A methionine sat in the middle of the site, on a helix flanked by lysine, arginine and glutamate side chains, offering a greasy foothold in charged surroundings. It belonged to the target, the S-adenosylmethionine decarboxylase proenzyme of Desulfofundulus kuznetsovii. Every structure and binding effect described here was computed, not measured.

The target sequence: MRVGVHYIADLSMCRTNFTDHRELQDLALKVCRLAGMRVIGITASTLTDGPNTGATVVVGLAESHLSVHTWPELEYAAVDLFTCGDPNRGKMAFESLCAAFRPQVKRVRQVVRAAEVGACGE

The starting binder, a 75-residue minibinder: GFDEFKKFLEELGELPLSEEEQEALEKFLKEFDKFMEEVENGDGEDSEEAFEKLMEAFEKFIDEMEAYLLYYLLN

Modelled complex:
């Protein structure tokens, strides 16, 4: 029995990058509103490691979650979104978020989550 | 949610858009309405077909109107 879909993206050669979690959080919230998804909680932080600064945002949604991690020094972002509700809203949110980074290379994987764990060997 | 974004799209249609921009926006709005109707009816198969068309139109909207989408998302 399928219980959800997980969208996973590697965004490379991004023309838009975020070092500040507040800006990334605003983007994530706007994306959720665009897709009609209800936010129930959000966690965001900025991590500085020497000259490198990245941001992380995790958004809790009523039937989903969304996360974004940025490495501006690499022009790279990791995006994932899991939804067990309406997969169509989740897909739209995912694509909008990816578009905001203006990546020249986008690598997407989609994982179906099912209650029959182990049947697929994964 | 969807109502707010749709209102933004409708407001874009009042701007002096190029012919290509206008066509992309009109297509996206049309598929957006069609998808919402299929979701409200609860028919899963018709919903999937409507969604695929919506996403095709959304990709064209992104290609033609990226600056407007980015403005919406970043403001």
């Amino acid at each position: 029995m399928r219980v959800g879909v997980h969208y996973i993206a590697d965004l490379s050669m991004c023309r838009t990058n975020f070092t500040d979690h507040r800006e990334l959080q605003d983007l994530a919230l706007k994306v959720c509103r665009l897709a009609g998804m209800r936010v129930i909680g959000i966690t965001a932080s900025t991590l500085t490691d020497g000259p490198n600064t990245g941001a992380t945002v995790v958004v809790g949604l009523a039937e989903s979650h969304l996360s974004v991690h940025t490495w501006p020094e690499l022009e790279y972002a990791a995006v994932d979104l899991f939804t067990c509700g309406d997969p169509n809203r989740g897909k739209m949110a995912f694509e909008s978020l990816c578009a905001a980074f203006r990546p020249q290379v986008k690598r997407v994987r989609q994982v179906v989550r099912a209650a029959e764990v182990g049947a697929c060997g994964e | 949610g969807f109502d707010e974004f749709k209102k933004f799209l409708e407001e874009l249609g009042e701007l002096p858009l190029s012919e290509e921009e206008q066509e992309a926006l009109e297509k996206f709005l049309k598929e957006f309405d069609k998808f919402m109707e299929e979701v409200e009816n609860g028919d899963g198969e018709d919903s999937e077909e409507a969604f695929e068309k919506l996403m095709e139109a959304f990709e064209k909207f992104i290609d033609e109107m990226e600056a407007y989408l980015l403005y919406y998302l970043l403001n």

That methionine, target M92, lay against binder F28 and F58. The binder's third helix supplied most of the interface, running from F51 on target N88 and K91 to L73 on target L27, K30 and V31. Binder E4 and E66 formed salt bridges with target R33 and R102, respectively. Each variant was made from the parent, meaning the best design so far, and all edits were to the binder.

The first variant, L70V with Y72F, appeared beneficial to predicted binding and became the parent. Near the end of helix 3, the smaller V70 still reached target A100 and R102. F72 kept its ring against target K30 and L34, and a backbone hydrogen bond to K30 appeared. Trimming these side chains may have let the helix settle better, though neither edit could be credited alone.

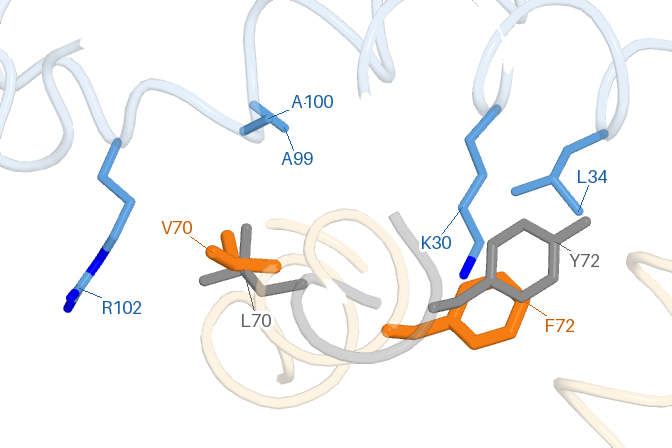
L70V and Y72F beside target K30, L34, A100 and R102, with old side chains gray, new ones orange and target residues blue. These views use one predicted model apiece and draw its polar contacts as dashes; the text counts only contacts that most of the models share.

Versus the parent, G1S with F51M was predicted to bind far worse. The N-terminal glycine had only grazed target R33, L34 and G36, while F51 had rested on target N88 and K91. The variant could not be placed reliably on the target, leaving no new contacts to explain the loss.

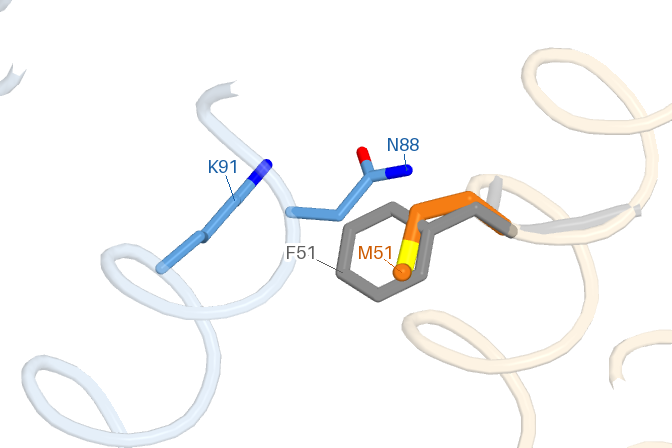
F51M near target N88 and K91, with the variant laid onto the parent's pose.

Following F2T and L69Q, modelled binding was sharply reduced. F2 in helix 1 had leaned on target R89, and L69 in helix 3 had brushed target A99. No convincing complex emerged. Both edits made a hydrophobic side chain polar, which may have weakened the interface or the binder's own packing.

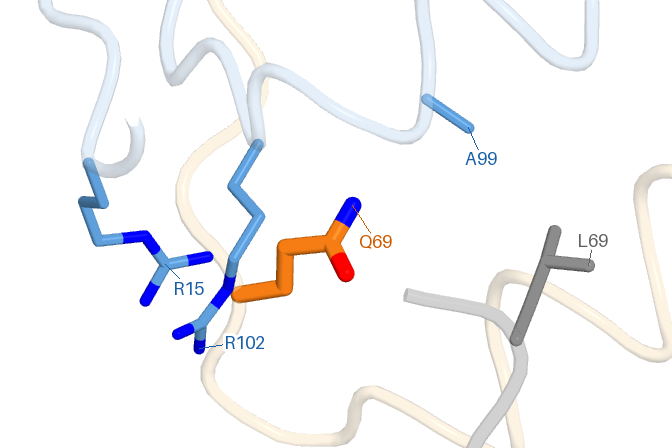
L69Q near target R15, A99 and R102, overlaid on the parent's pose.

Predicted binding after E4Q and F72Y was reduced. Neutral Q4 lost the salt bridge to target R33 and the contact with L34, whereas the restored tyrosine kept all of F72's contacts. Helix 3 also lost contacts with target E95 and A99. The missing charge was a plausible cause in this pose, but the returning hydroxyl could not be excluded.

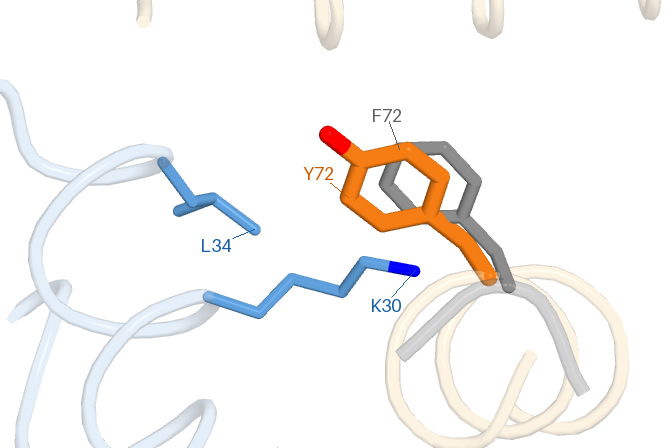
F72Y beside target K30 and L34.

The variant carrying M55H and V70H was expected to bind much less strongly than the parent. M55 had lain across target K91, M92 and E95, and V70 against target A100 and R102. With polar rings at both helix 3 positions, the binder found no dependable pose, suggesting that at least one needed a nonpolar side chain.

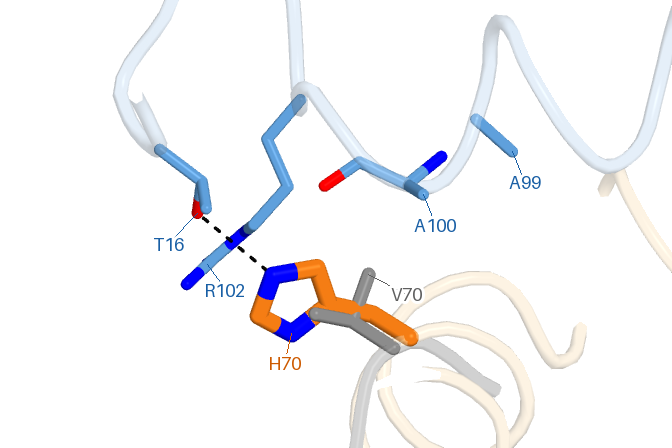
V70H among target T16, A99, A100 and R102.

With the parent as the baseline, E66Q with F72L greatly lowered computed affinity. One edit removed the charge paired with target R102, and the other removed the ring lying on target K30 and L34. Either loss might have loosened the end of helix 3, but the new arrangement was too uncertain to tell.

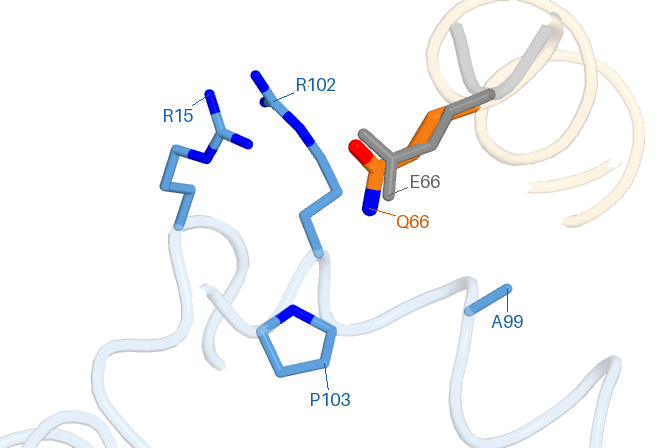
E66Q near target R15, A99 and R102.

E4F with F58M appeared highly detrimental to predicted binding. Phenylalanine could not replace E4's salt bridge to target R33, and flexible methionine took the place of a broad ring against target M92 and E95. Disturbing the edge and the center together may explain why no clear binding mode remained.

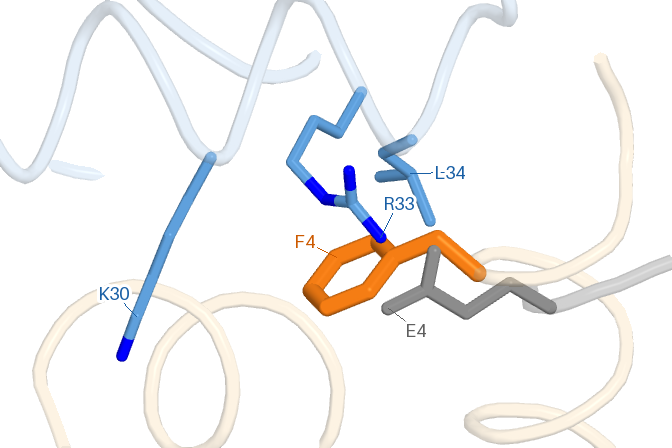
E4F beside target K30, R33 and L34.

Against the parent, E4L with I62A bound far worse in the prediction. The charge facing target R33 was gone again, and alanine offered much less surface than the isoleucine that had met target A99. Without a trustworthy pose, the two effects could not be separated.

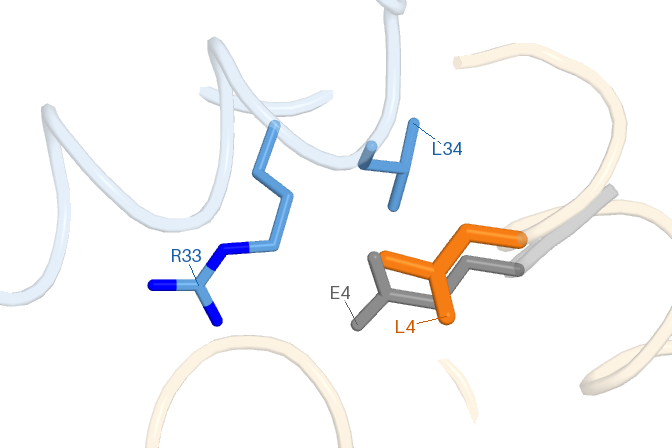
E4L next to target R33 and L34.

Following F2M and F51M, predicted binding was enhanced, and both edits were carried forward. The binder shifted: position 2 left target R89 for L34 and G36, while position 51 kept target N88 and traded K91 for M92. Binder E59 gained a salt bridge to target K91, and E4 lost its bridge to R33, which was evidently dispensable in this pose. Flexible methionines may have allowed a fit that rigid rings had blocked. F51M had fared badly alongside G1S, so its partner edit mattered.

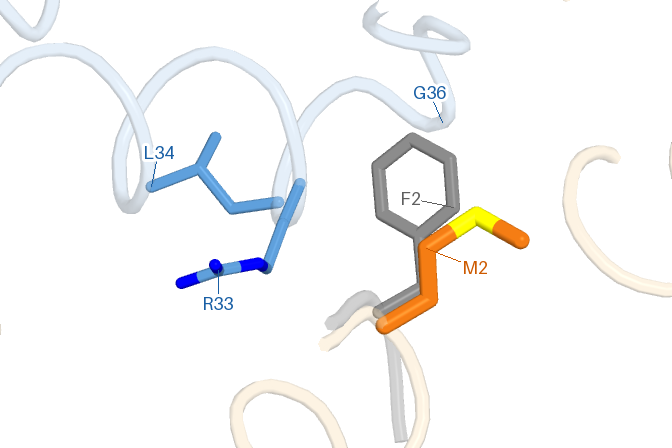
F2M near target R33, L34 and G36, with the old binder laid onto the new pose.

Modelled binding after M2Y and F28W fell steeply. Y2 gave up methionine's contacts with target L34 and G36 and merely skimmed R33, while W28 in helix 2 still met target M92. That pointed toward a poor fit at position 2, although tryptophan's bulk could also have contributed.

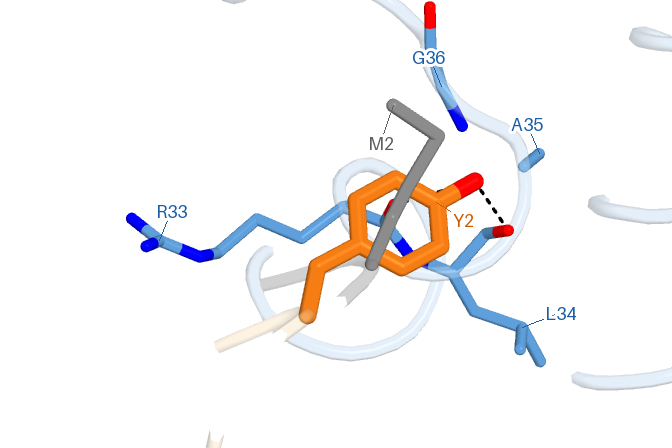
M2Y beside target R33, L34, A35 and G36.

The F35Y and N75I variant was predicted to bind less strongly than the parent. In helix 2, F35 had lightly touched target A35, and its tyrosine replacement made a hydrogen bond to target R89. The terminal residue only grazed target K30 in either form. These contacts did not explain the decline.

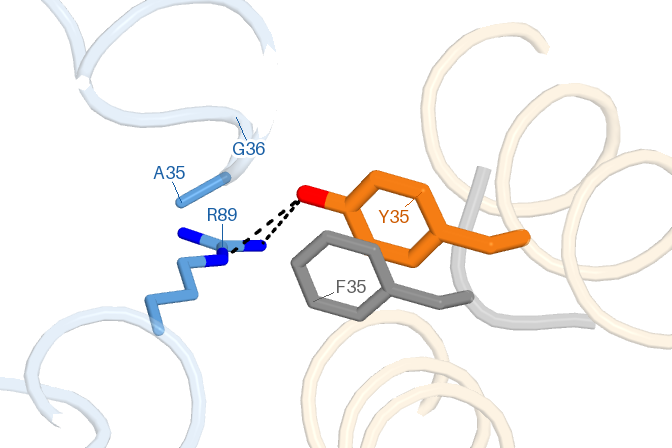
F35Y near target A35, G36 and R89.

Relative to the parent, G1L with F58P cut expected affinity severely. G1 had scarcely reached target R33, but F58 had sat directly on target M92. No reliable complex formed in the model. Proline lacks the backbone hydrogen that a helix relies on, so it probably disrupted helix 3 as well as removing the ring.

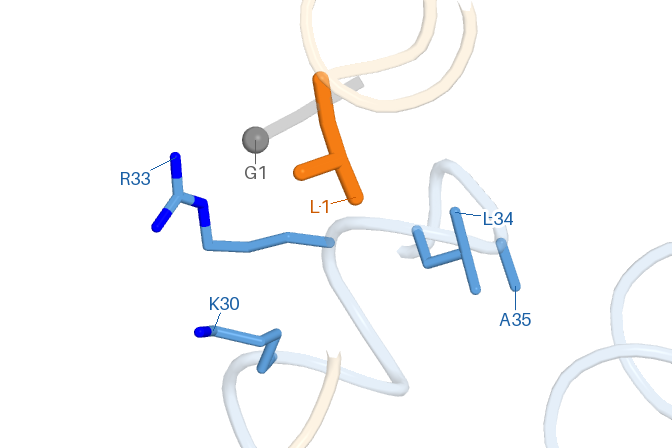
G1L near target K30, R33 and L34.

E48W with L74I appeared strongly detrimental to modelled binding. W48 stayed against target D86, added P87 and removed a close pairing of negative charges. At the other end of helix 3, L74's contact with target T16 dwindled to isoleucine's light touch on T16 and A100. Any electrostatic relief was apparently outweighed, perhaps by that looser packing or by losing the glutamate itself.

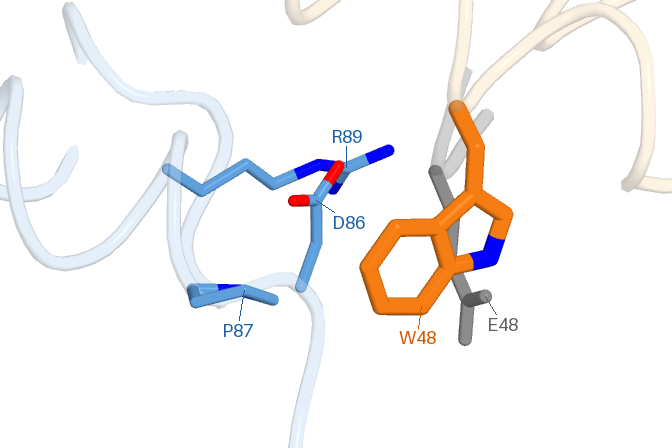
E48W beside target D86, P87 and R89.

Versus the parent, G1S with E48N was computed to bind far worse. Asparagine removed the negative charge beside target D86, and serine replaced a glycine that had hardly met target R33, yet the binder lost any well-defined placement. The old contacts offered little explanation. Every variant replacing G1 had fared badly, though always with a second edit.

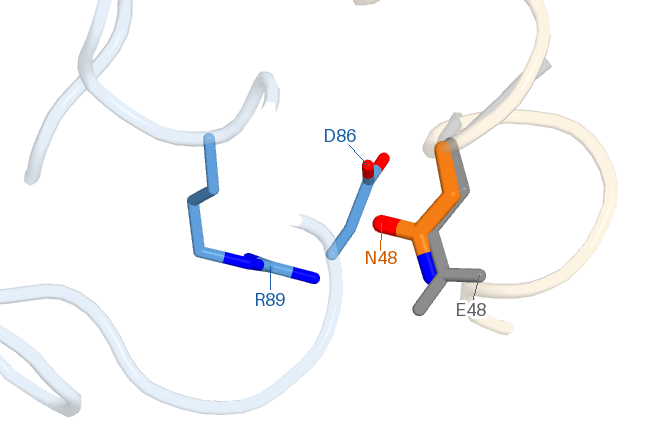
E48N near target D86 and R89, with the variant laid onto the parent's pose.

Following E52K and M55L, predicted binding improved, making this variant the parent. Position 52 stayed at the fringe of target N88, while L55 kept target N88 and K91 but no longer reached M92. The contacts did not account for the gain. Leucine's lower flexibility or the altered charge on helix 3 might have helped.

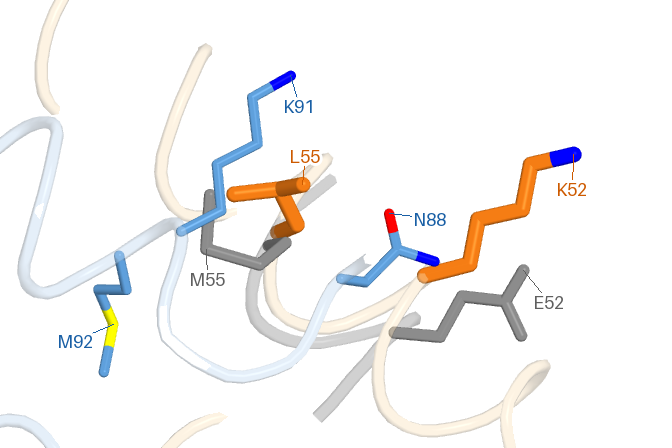
M55L and E52K beside target N88, K91 and M92.

Computed binding after L9I and F58Y was weaker. Position 9 in helix 1 made no lasting target contact either way. Y58 kept target M92, reached L34 and hydrogen-bonded to S96, but binder F28 and F35 lost their hold on target M92 and A35. The added hydroxyl may have gained its bond at the expense of neighboring packing.

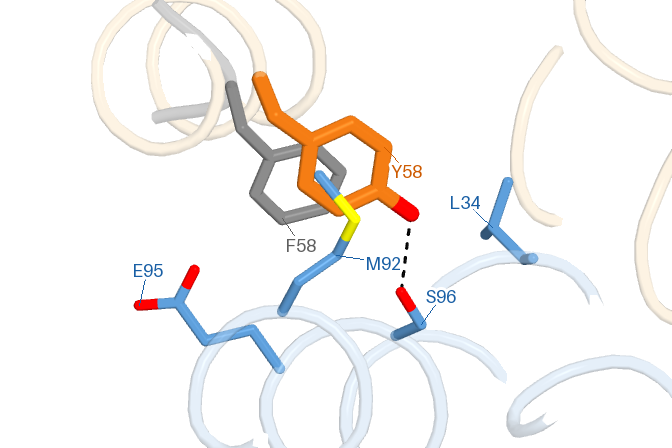
F58Y among target L34, M92, E95 and S96.

The variant with E66D and V70Y was expected to bind far less strongly than the parent. E66 had rested on target A99, and V70 had fitted against target A99, A100 and R102. Aspartate had less reach, and tyrosine may have been too large for that spot, but there was no credible pose to confirm either idea.

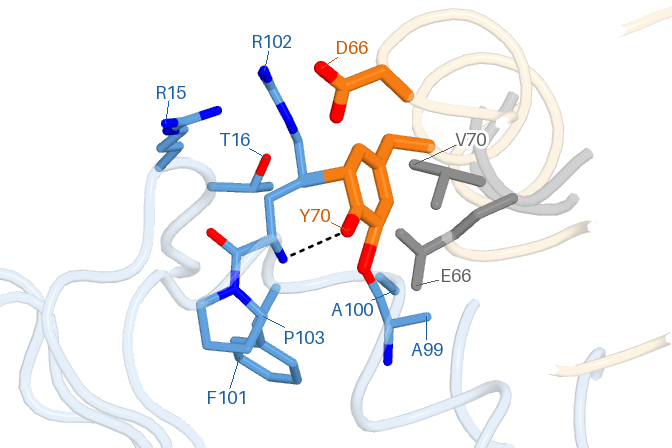
V70Y and E66D near target A99, A100 and R102.

Taking the parent as the baseline, F5A with E48N lowered predicted affinity substantially. A5 in helix 1 still touched target L34, though with a much smaller side chain. In this parent E48 had formed a salt bridge with target R2, and N48 lost it while staying against target D86. Binder M2 also came off target L34. Both thinner packing and the lost charge pair were plausible costs.

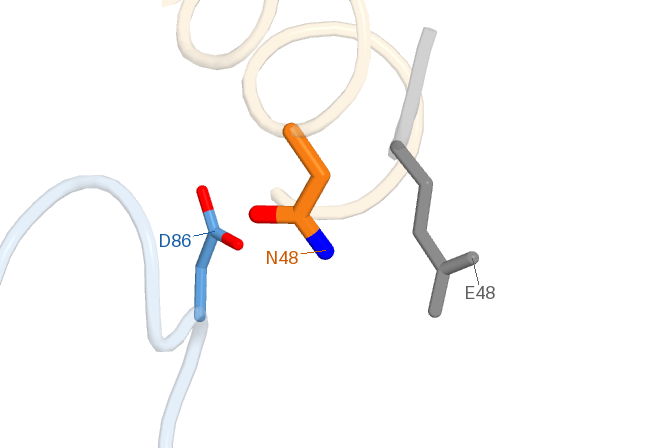
E48N beside target D86, with the old binder laid onto the new pose.

M51Q with E66F appeared very damaging to predicted binding. M51 had lain against target N88 and E66 against target A99, and the variant had no settled position. A polar amide at one packing site and a bulky ring in place of a charge at the other could each have spoiled the fit.

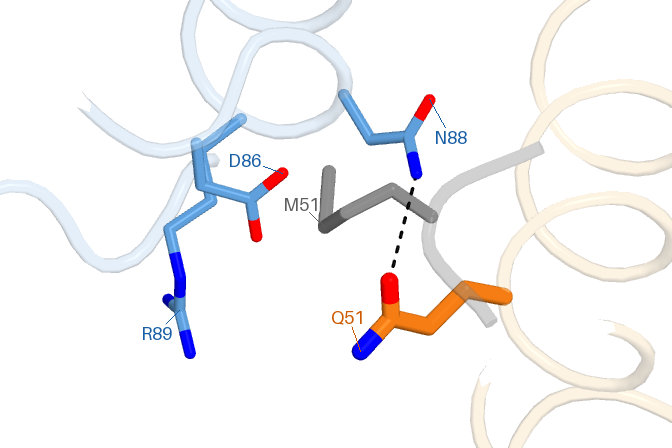
M51Q near target D86, N88 and R89.

The best design overall was therefore the E52K and M55L variant, which also carried F2M, F51M, L70V and Y72F. It was predicted to bind far better than the starting design, with a confidently modelled interface.

Its sequence: GMDEFKKFLEELGELPLSEEEQEALEKFLKEFDKFMEEVENGDGEDSEEAMKKLLEAFEKFIDEMEAYLVYFLLN

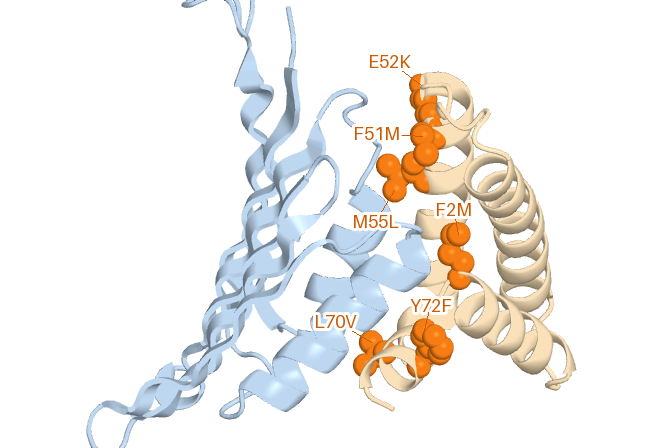
The final complex, with the target pale blue, the binder pale orange and side chains that differ from the start as orange spheres.

The predictions favored a largely hydrophobic binder face, centered on F28, F32 and F58 around target M92. Along helix 3, they favored aliphatic side chains of moderate size: M51 and L55 by target N88 and K91, L69 on target S96, a compact V70 by target A99, A100 and R102, L73 by target V31, and L74 on target T16. The target stretch from K30 to G36 was covered by a flexible M2 and the rings of F5, F35 and F72. At the rim, the preferred design used acidic side chains, with D46 paired to target R89, E48 paired to target R2, and E66 resting on target A99.

The predictions disfavored variants that put polar groups at packing positions, enlarged the phenylalanines, introduced proline into helix 3, or replaced G1, E48 or E66. Because edits came in pairs, these were patterns more than verdicts on single residues. Neither an added side-chain hydrogen bond nor the removal of a like-charge pair was enough to improve predicted binding, which was best served by close nonpolar packing with the acidic rim left in place.